# Fitting a nanobody to an Acinetobacter DUF1311 domain-containing protein

This site on the DUF1311 domain-containing protein from Acinetobacter poses a problem of mixed chemistry. Its mostly helical surface sets phenylalanine, methionine and valine side chains among serines, glutamines and basic residues. A binder has to cover the nonpolar groups without leaving their polar neighbors cut off from both water and hydrogen-bond partners.

Target sequence: MEFEKILISKFGLGLLMIVMSNLSYAELVQKLSQTQYDQRLQQYTVQINETKKVLDDPSAKSDAATQKHAFCTRLKVYQQIADMSQANIKLGGANIMLMAANSFLERQKQSFTDSGMTEQVFCAASKVEH

Starting nanobody (VHH): QLQLVESGGGLVQAGGSMRLSCAASGSIAGYIMGWHRQAPGKQRELVAAISETSTYYDDSVKGRFTISRDNTKNTVYLQMNSLKVEDTAVYYCARHEVDGGTLKAYWGQGTQVTVSS

A model of the two together, with the target as the first chain:
Amino acid sequence: MEFEKILISKFGLGLLMIVMSNLSYAELVQKLSQTQYDQRLQQYTVQINETKKVLDDPSAKSDAATQKHAFCTRLKVYQQIADMSQANIKLGGANIMLMAANSFLERQKQSFTDSGMTEQVFCAASKVEH
Amino acid sequence: QLQLVESGGGLVQAGGSMRLSCAASGSIAGYIMGWHRQAPGKQRELVAAISETSTYYDDSVKGRFTISRDNTKNTVYLQMNSLKVEDTAVYYCARHEVDGGTLKAYWGQGTQVTVSS
Repeated sequence: MEFEKILISKFGLGLLMIVMSNLSYAELVQKLSQTQYDQRLQQYTVQINETKKVLDDPSAKSDAATQKHAFCTRLKVYQQIADMSQANIKLGGANIMLMAANSFLERQKQSFTDSGMTEQVFCAASKVEH
Repeated sequence: QLQLVESGGGLVQAGGSMRLSCAASGSIAGYIMGWHRQAPGKQRELVAAISETSTYYDDSVKGRFTISRDNTKNTVYLQMNSLKVEDTAVYYCARHEVDGGTLKAYWGQGTQVTVSS
């Protein structure tokens, strides 16, 4: 019996739409206490703030690879905030954080559309398959 | 302002080969460079992309097209083999970058590729 199946199956929830909508892997839906949610949110906020030095400072002298890494990190972290907040929507602040994260993600989808690029291609290394 | 100039397009018979070049007026080092194409009546689509470490290919061209770069010449190439009529399009080179926290693209003017049967 595979350990991953045991961890995934123990909740008996009809909520595996989370797996279908956001996850390409066996990642679990996490239910958190208010304290755990706040601590996790603080950790994500620190990561976002670190990207500001690279992305939001007009005097920054970061090279293209550093800007790409910071941009892709920010995008990933906002997605993690959205996923965590959706899974814990009844906790204090979760609905506001979900709205904020989704607003950011929607604006970024437009920039991908306008550039003709996708997140998968821009933010992930792919190997040549010939 | 960055300029990208594509060249090497033209008429070729199906099954043939063609090599496109994209010469940049500035550095391409560290950027993701892309080849896109737009067929008549269709939306522009990403065909291939190259970073410093990896490449991407659309499924319709995998195994037939090869993207490469020469940072010392600020040039990106697209080698196209086993060409099909459905490869007929204007091919655009792009430099994809982050500016002010948003994703942007700088486009060349395009080169026509016509594949005849």

Every structure and binding effect here is predicted by computer rather than measured. Residues are numbered sequentially along each chain, not by an antibody scheme. All changes are in the binder, and each candidate is compared with the baseline, the best design up to that point.

## 1. Y31I

Y31I in CDR1 leaves predicted affinity about the same. Tyrosine and isoleucine both rest against target A64, which suggests that this small nonpolar contact needs neither a ring nor a hydroxyl. The baseline keeps Y31.

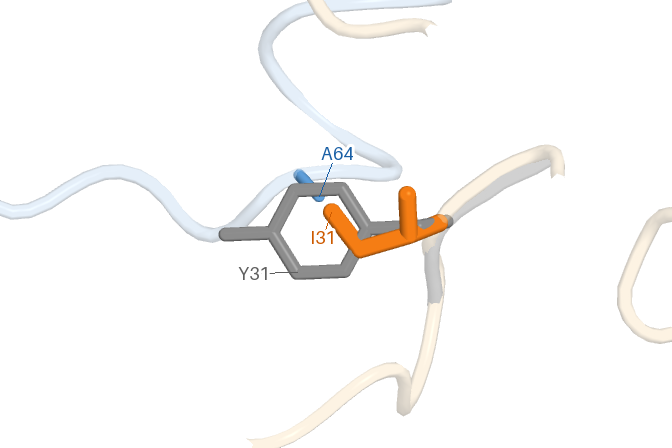
Y31I beside target A64, with the old side chain in gray, the new one in orange and the target in blue. In every panel, a dashed line is a polar contact in that particular model; a bond that most other predictions lack is treated as absent in the text.

## 2. V98L

With V98L in CDR3, the modelled interaction gets weaker. Valine fits against target Q67, F71 and F122, whereas the leucine candidate cannot be placed reliably, so its contacts are unknown. Leucine is longer and branches farther from the backbone, which may suit this space poorly. V98 stays.

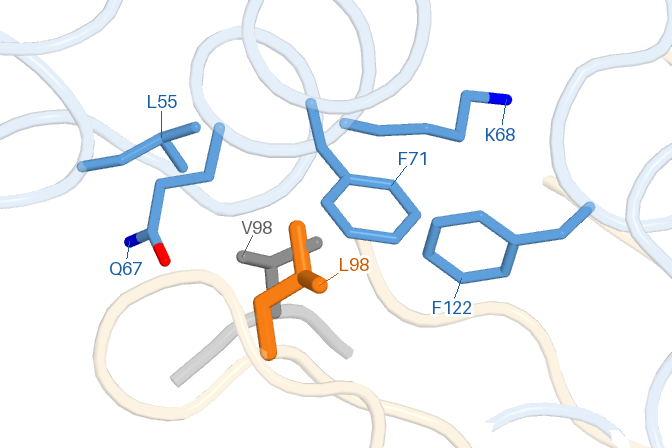
V98L with target L55, Q67, K68, F71 and F122.

## 3. S54I, V98I and G101Y

S54I in CDR2, together with V98I and G101Y in CDR3, is predicted to be tolerated, with no net gain. Binder position 54 trades target S126 for A124 and A125, while I98 keeps all of valine's partners, perhaps because it shares the same branching.

Binder G101 only grazes target L55, F71 and Q108; the tyrosine reaches target D56, and its backbone hydrogen-bonds to Q108. Binder T102 also meets target S111. The added contacts bring no computed advantage, and none of the changes is kept.

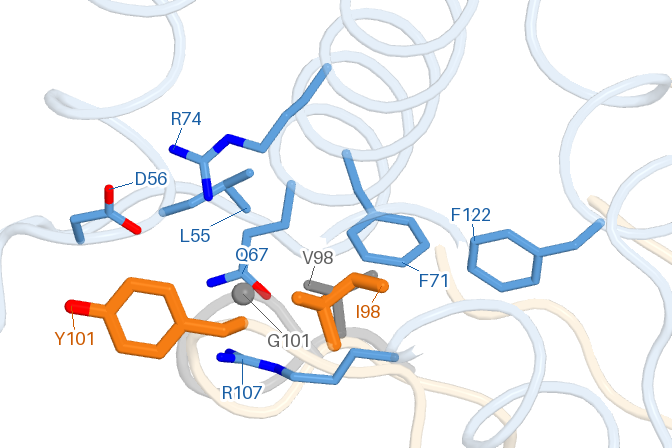
V98I and G101Y amid target residues including D56, Q67, F71 and F122.

## 4. H96I, G100F and G101F

Combining H96I, G100F and G101F in CDR3 lowers predicted affinity. In the baseline, H96 lies against target M117 and F122, and both glycines skim target L55. The candidate has no dependable binding geometry. Two new rings could crowd or reshape the loop, but their effect cannot be separated from the loss of histidine. The baseline stands.

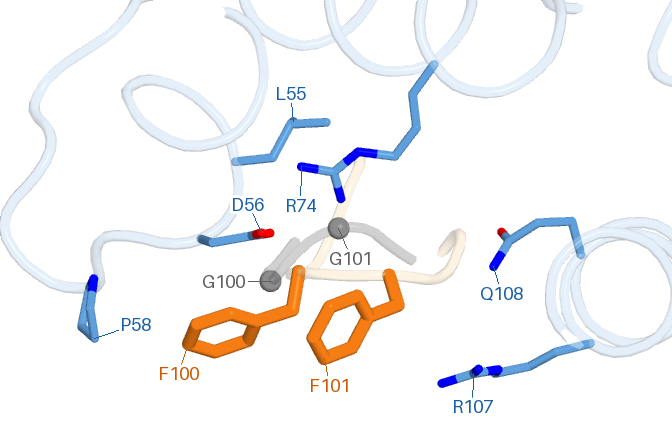
G100F and G101F with target L55, D56, P58, R74, R107 and Q108.

## 5. T55A

The CDR2 change T55A is computed to be neutral. Threonine makes only glancing contact with target S126, and alanine has no consistent partner, so the threonine hydroxyl appears to add little. The change is not adopted.

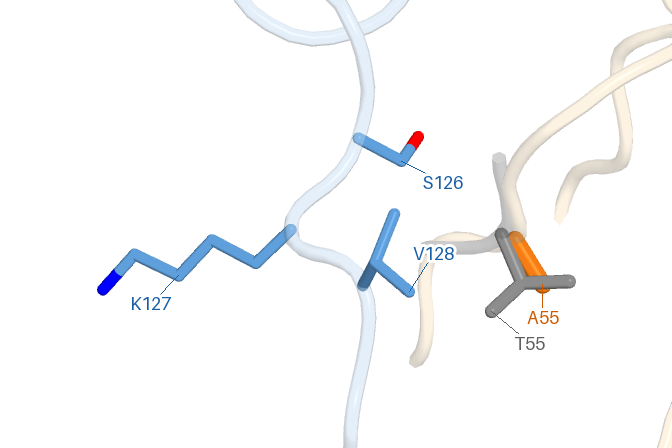
T55A near target S126, K127 and V128.

## 6. T55S

T55S makes no appreciable difference to predicted affinity. Serine keeps the hydroxyl and drops the methyl, and the faint contact with target S126 again disappears. This fits a position at the rim of the interface, and the baseline is unchanged.

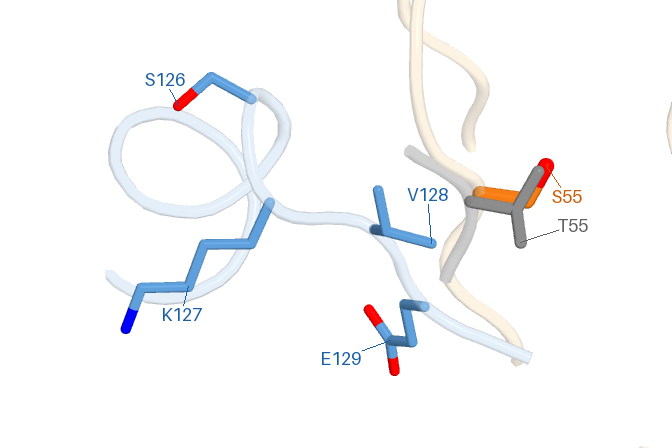
T55S alongside target S126 through E129.

## 7. H96W

H96W in CDR3 makes the modelled interaction stronger. Tryptophan retains histidine's contacts with target M117 and F122 and adds a hydrogen bond to the backbone of target S115. The indole plausibly suits this spot by offering a broad nonpolar face and an NH donor together.

Further hydrogen bonds form from binder framework H36 to the backbone of target G116, and between the binder L103 backbone and target S111. Binder V98 loses touch with target Q67. W96 enters the baseline.

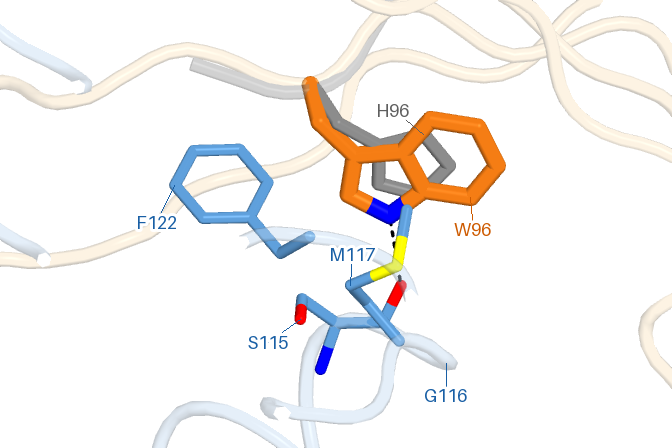
H96W with target S115, G116, M117 and F122.

## 8. A105G

A105G, near the end of CDR3, is predicted to be severely damaging. Alanine sits against target S115, and with glycine no trustworthy complex emerges. Losing the methyl may both remove a close contact and loosen the loop, though neither can be confirmed. A105 is retained.

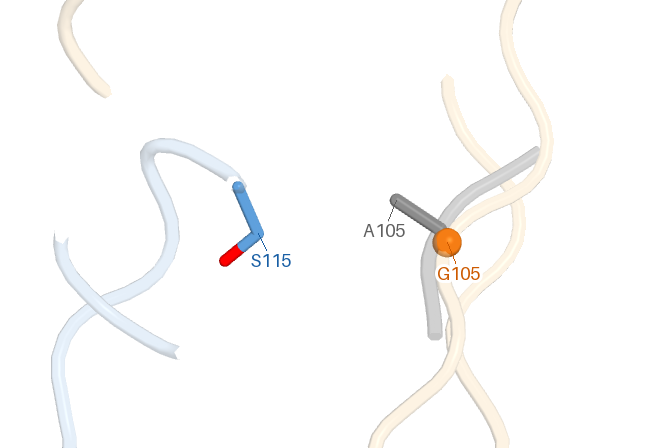
A105G next to target S115.

## 9. Y56L and L103V

Pairing Y56L in CDR2 with L103V in CDR3 is computed to be unfavorable. Baseline Y56 covers target V121, while L103 nestles among target F112, S115, M117 and F122 and bonds through its backbone to S111. The candidate's placement is uncertain. The smaller side chains may fall short of these partners, but the pair does not show which change matters. Both are dropped.

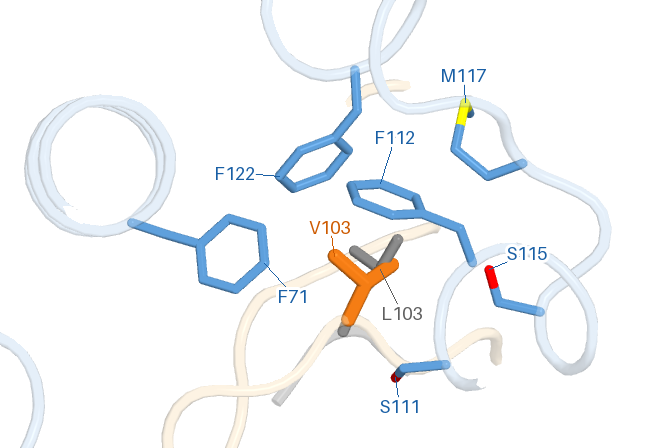
L103V among target F71, S111, F112, S115, M117 and F122.

## 10. T55P

With T55P in CDR2, predicted affinity is higher. Threonine has no stable partner in this baseline, proline merely brushes target H130, and the backbone hydrogen bond from binder L103 to target S111 is lost. These contacts do not explain the gain. Proline may restrain the loop in a way that alanine and serine cannot. P55 is carried forward.

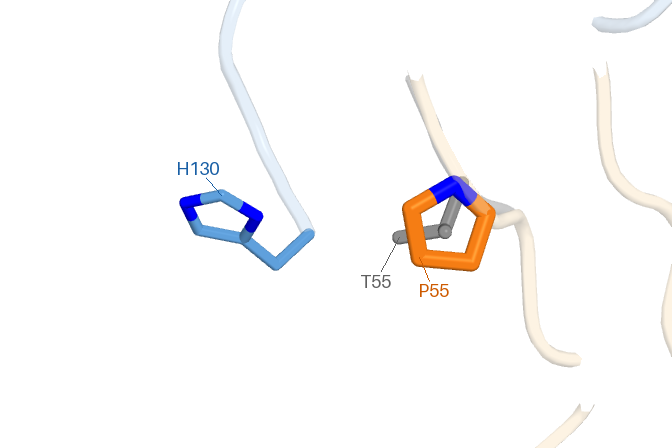
T55P with target H130.

## 11. G30Y, L103Y and A105H

When G30Y in CDR1 joins L103Y and A105H in CDR3, the modelled interaction gets much weaker. Binder position 30 still only skims target A64 and A65. Binder Y103 hydrogen-bonds to target S115 and contacts F71 and S111, but gives up M117. Binder H105 stays against target S115, while W96 loses its packing there.

The whole nanobody shifts, which suggests too much bulk around that serine, although no single change is isolated. The candidate is set aside.

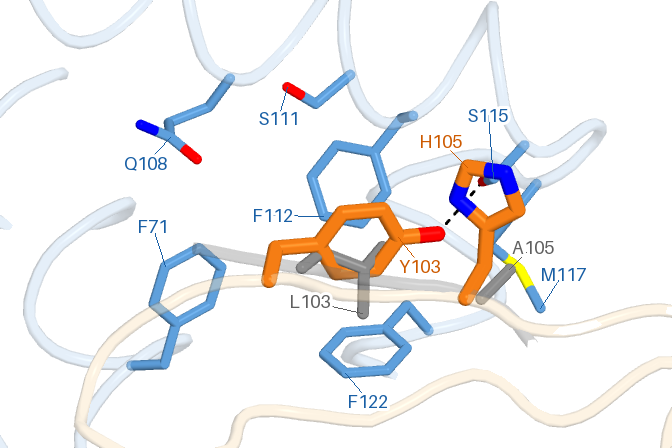
L103Y and A105H with target residues including F71, S111, S115 and M117.

## 12. S51W and S54T

The CDR2 pair S51W and S54T is predicted to be advantageous. Binder S51 hardly reaches target K68, whereas tryptophan lies against both A65 and K68. Binder position 54 remains peripheral, adding a light touch on target V128 to one on K127, and binder W96 loses packing against target S115.

An indole covering the lysine's hydrocarbon stem is the likelier source of the gain, but the changes are not tested apart. Both join the baseline.

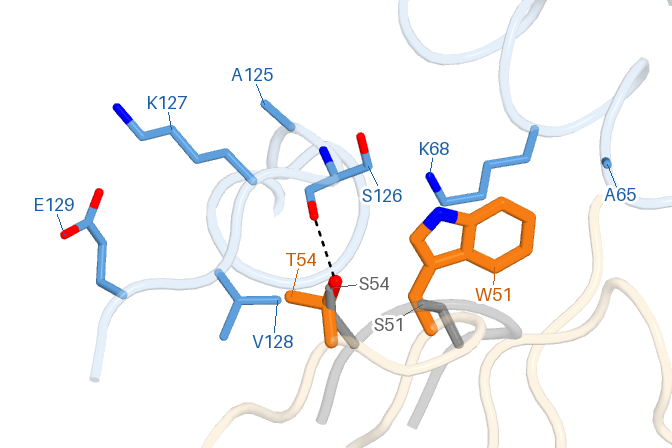
S51W and S54T with target A65, K68 and A125 through E129.

## 13. A105Q

A105Q in CDR3 leaves predicted affinity far lower. Glutamine contacts target S115 just as alanine does, so the partners alone give no explanation. Taken with the glycine result, this suggests a position that benefits from a methyl but accommodates a long polar chain poorly. Alanine stays.

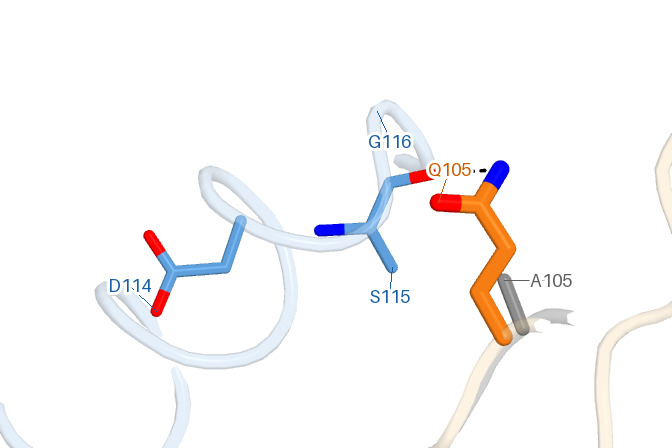
A105Q beside target D114, S115 and G116.

## 14. Y56L

On its own, Y56L in CDR2 weakens the modelled interaction. Leucine still meets target V121, but the flat tyrosine ring may cover it better or support nearby binder residues. This change could account for the loss in candidate 9, leaving the effect of L103V unresolved. The baseline keeps Y56.

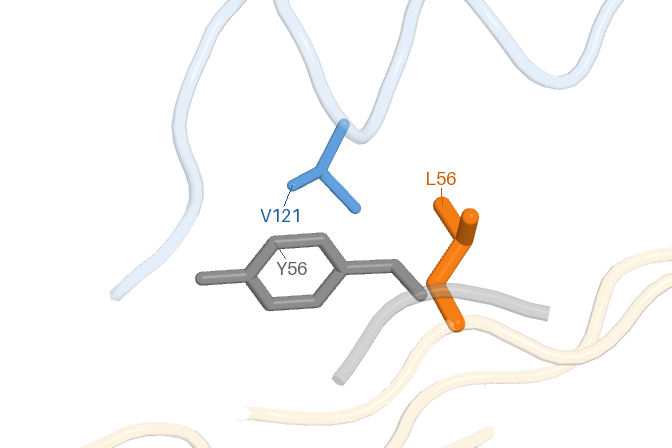
Y56L with target V121.

## 15. T102I

T102I in CDR3 is predicted to be tolerated, without benefit. Threonine lightly touches target F71 and S111, and isoleucine adds an equally faint contact with Q108, so its nonpolar surface probably stays largely exposed. Binder W96 and V98 lose contact with target F122 and Q67 respectively, the latter a contact that comes and goes between models. The change is not kept.

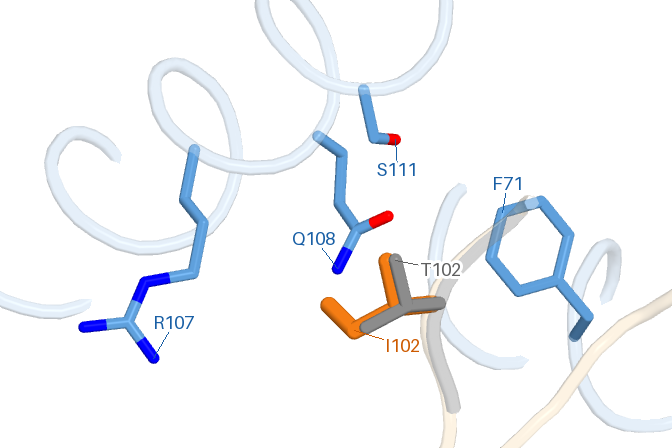
T102I near target F71, R107, Q108 and S111.

## 16. I32M, E52G and T102R

Together, I32M in CDR1, E52G in CDR2 and T102R in CDR3 are computed to be favorable. Binder I32 contacts target K68 and F122; methionine leaves the lysine and spans target M117, V121 and F122, a plausible match for a flexible nonpolar chain.

Binder position 52 has no lasting partner before or after. Binder R102 only skirts target F71, R107, Q108 and S111, while the neighboring G101 backbone gains a hydrogen bond to target Q108. The credit cannot be divided, and all three changes pass into the baseline.

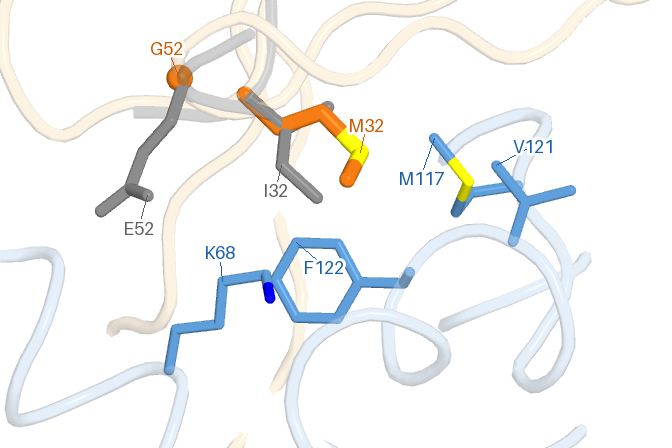
I32M and E52G with target K68, M117, V121 and F122.

## 17. M32L, W96Q and G100V

M32L in CDR1, with W96Q and G100V in CDR3, sharply lowers predicted affinity. Binder L32 keeps target M117 and F122 but misses V121. Binder Q96 preserves tryptophan's partners, including the hydrogen bond to the target S115 backbone, though with less nonpolar surface.

Binder V100 reaches target D56, and binder G101 forms a backbone-to-backbone hydrogen bond with target L55, but binder L103 leaves target F71. Thinner coverage of the nonpolar patch may outweigh the gains at its edge. The baseline is retained.

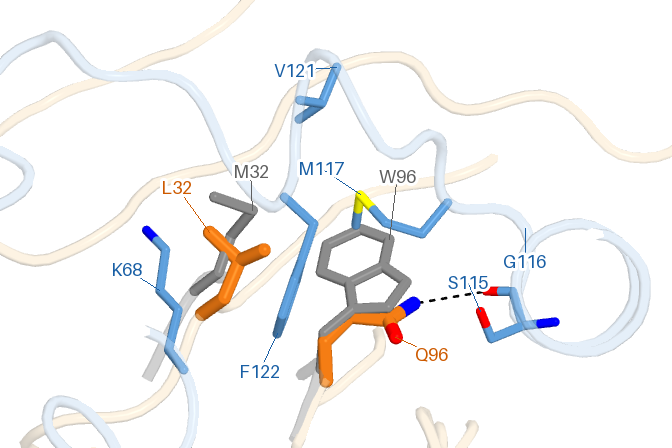
W96Q and M32L with target K68, S115, G116, M117, V121 and F122.

## 18. Y31F, W96R and R102L

Y31F in CDR1, plus W96R and R102L in CDR3, is computed to be highly unfavorable. Binder F31 no longer holds target A64, and L102 remains marginal, losing a light touch on target S111. Binder R96 still bonds to the target S115 backbone and meets M117, but loses F122. Binder M32 also slips off target V121.

A charge beside the nonpolar patch is a plausible cause, although it is not isolated. None of the changes is kept.

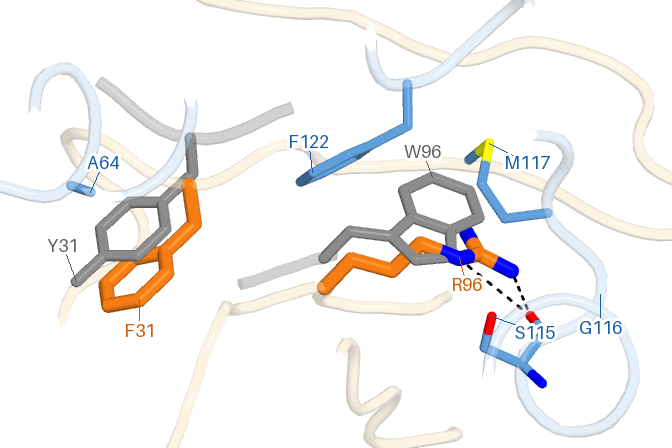
W96R and Y31F with target A64, S115, G116, M117 and F122.

## The resulting design and what the target favors

Candidate 16 is the best design overall, with a confidently modelled interface and far higher predicted affinity than the start. It carries I32M, S51W, E52G, S54T, T55P, H96W and T102R.

Final sequence: QLQLVESGGGLVQAGGSMRLSCAASGSIAGYMMGWHRQAPGKQRELVAAIWGTTPYYDDSVKGRFTISRDNTKNTVYLQMNSLKVEDTAVYYCARWEVDGGRLKAYWGQGTQVTVSS

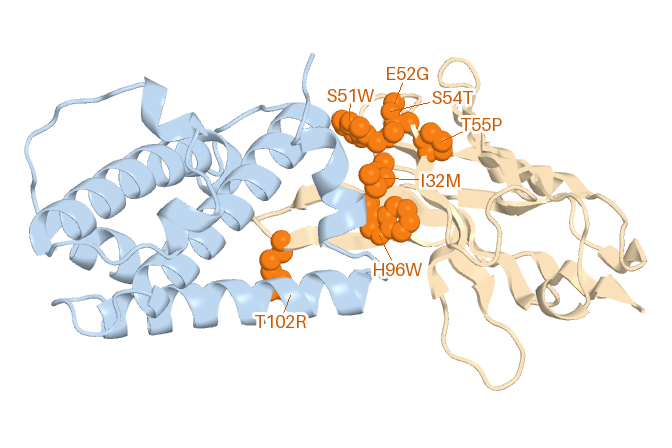
The whole final complex, with the target in pale blue, the binder in pale orange and side chains that differ from the start as orange spheres.

The predictions favor close nonpolar coverage of target F71, F112, M117, V121 and F122, supplied by binder M32, Y56, W96, V98 and L103. Single changes support tryptophan over histidine at 96, tyrosine over leucine at 56, and valine over leucine at 98. Methionine at 32, leucine at 103 and tryptophan at 51, which covers target A65, K68 and A125, have support only from combined changes.

Around this patch, binder W96 and H36 hydrogen-bond to the backbone of target S115 and G116, and the binder G101 backbone bonds to target Q108. Binder A105 and framework W107 sit against target S115, and alanine is strongly preferred at 105. At the rim, binder positions 31 and 102 accept isoleucine, and 55 favors proline, possibly for loop shape.

The predictions argue against shrinking or enlarging A105, and they caution against several bulky changes in CDR3 at once. They also disfavor candidates with glutamine or arginine at 96, even though the hydrogen bond survives. This target appears to reward hydrogen bonds most when the nonpolar fit beside them is preserved.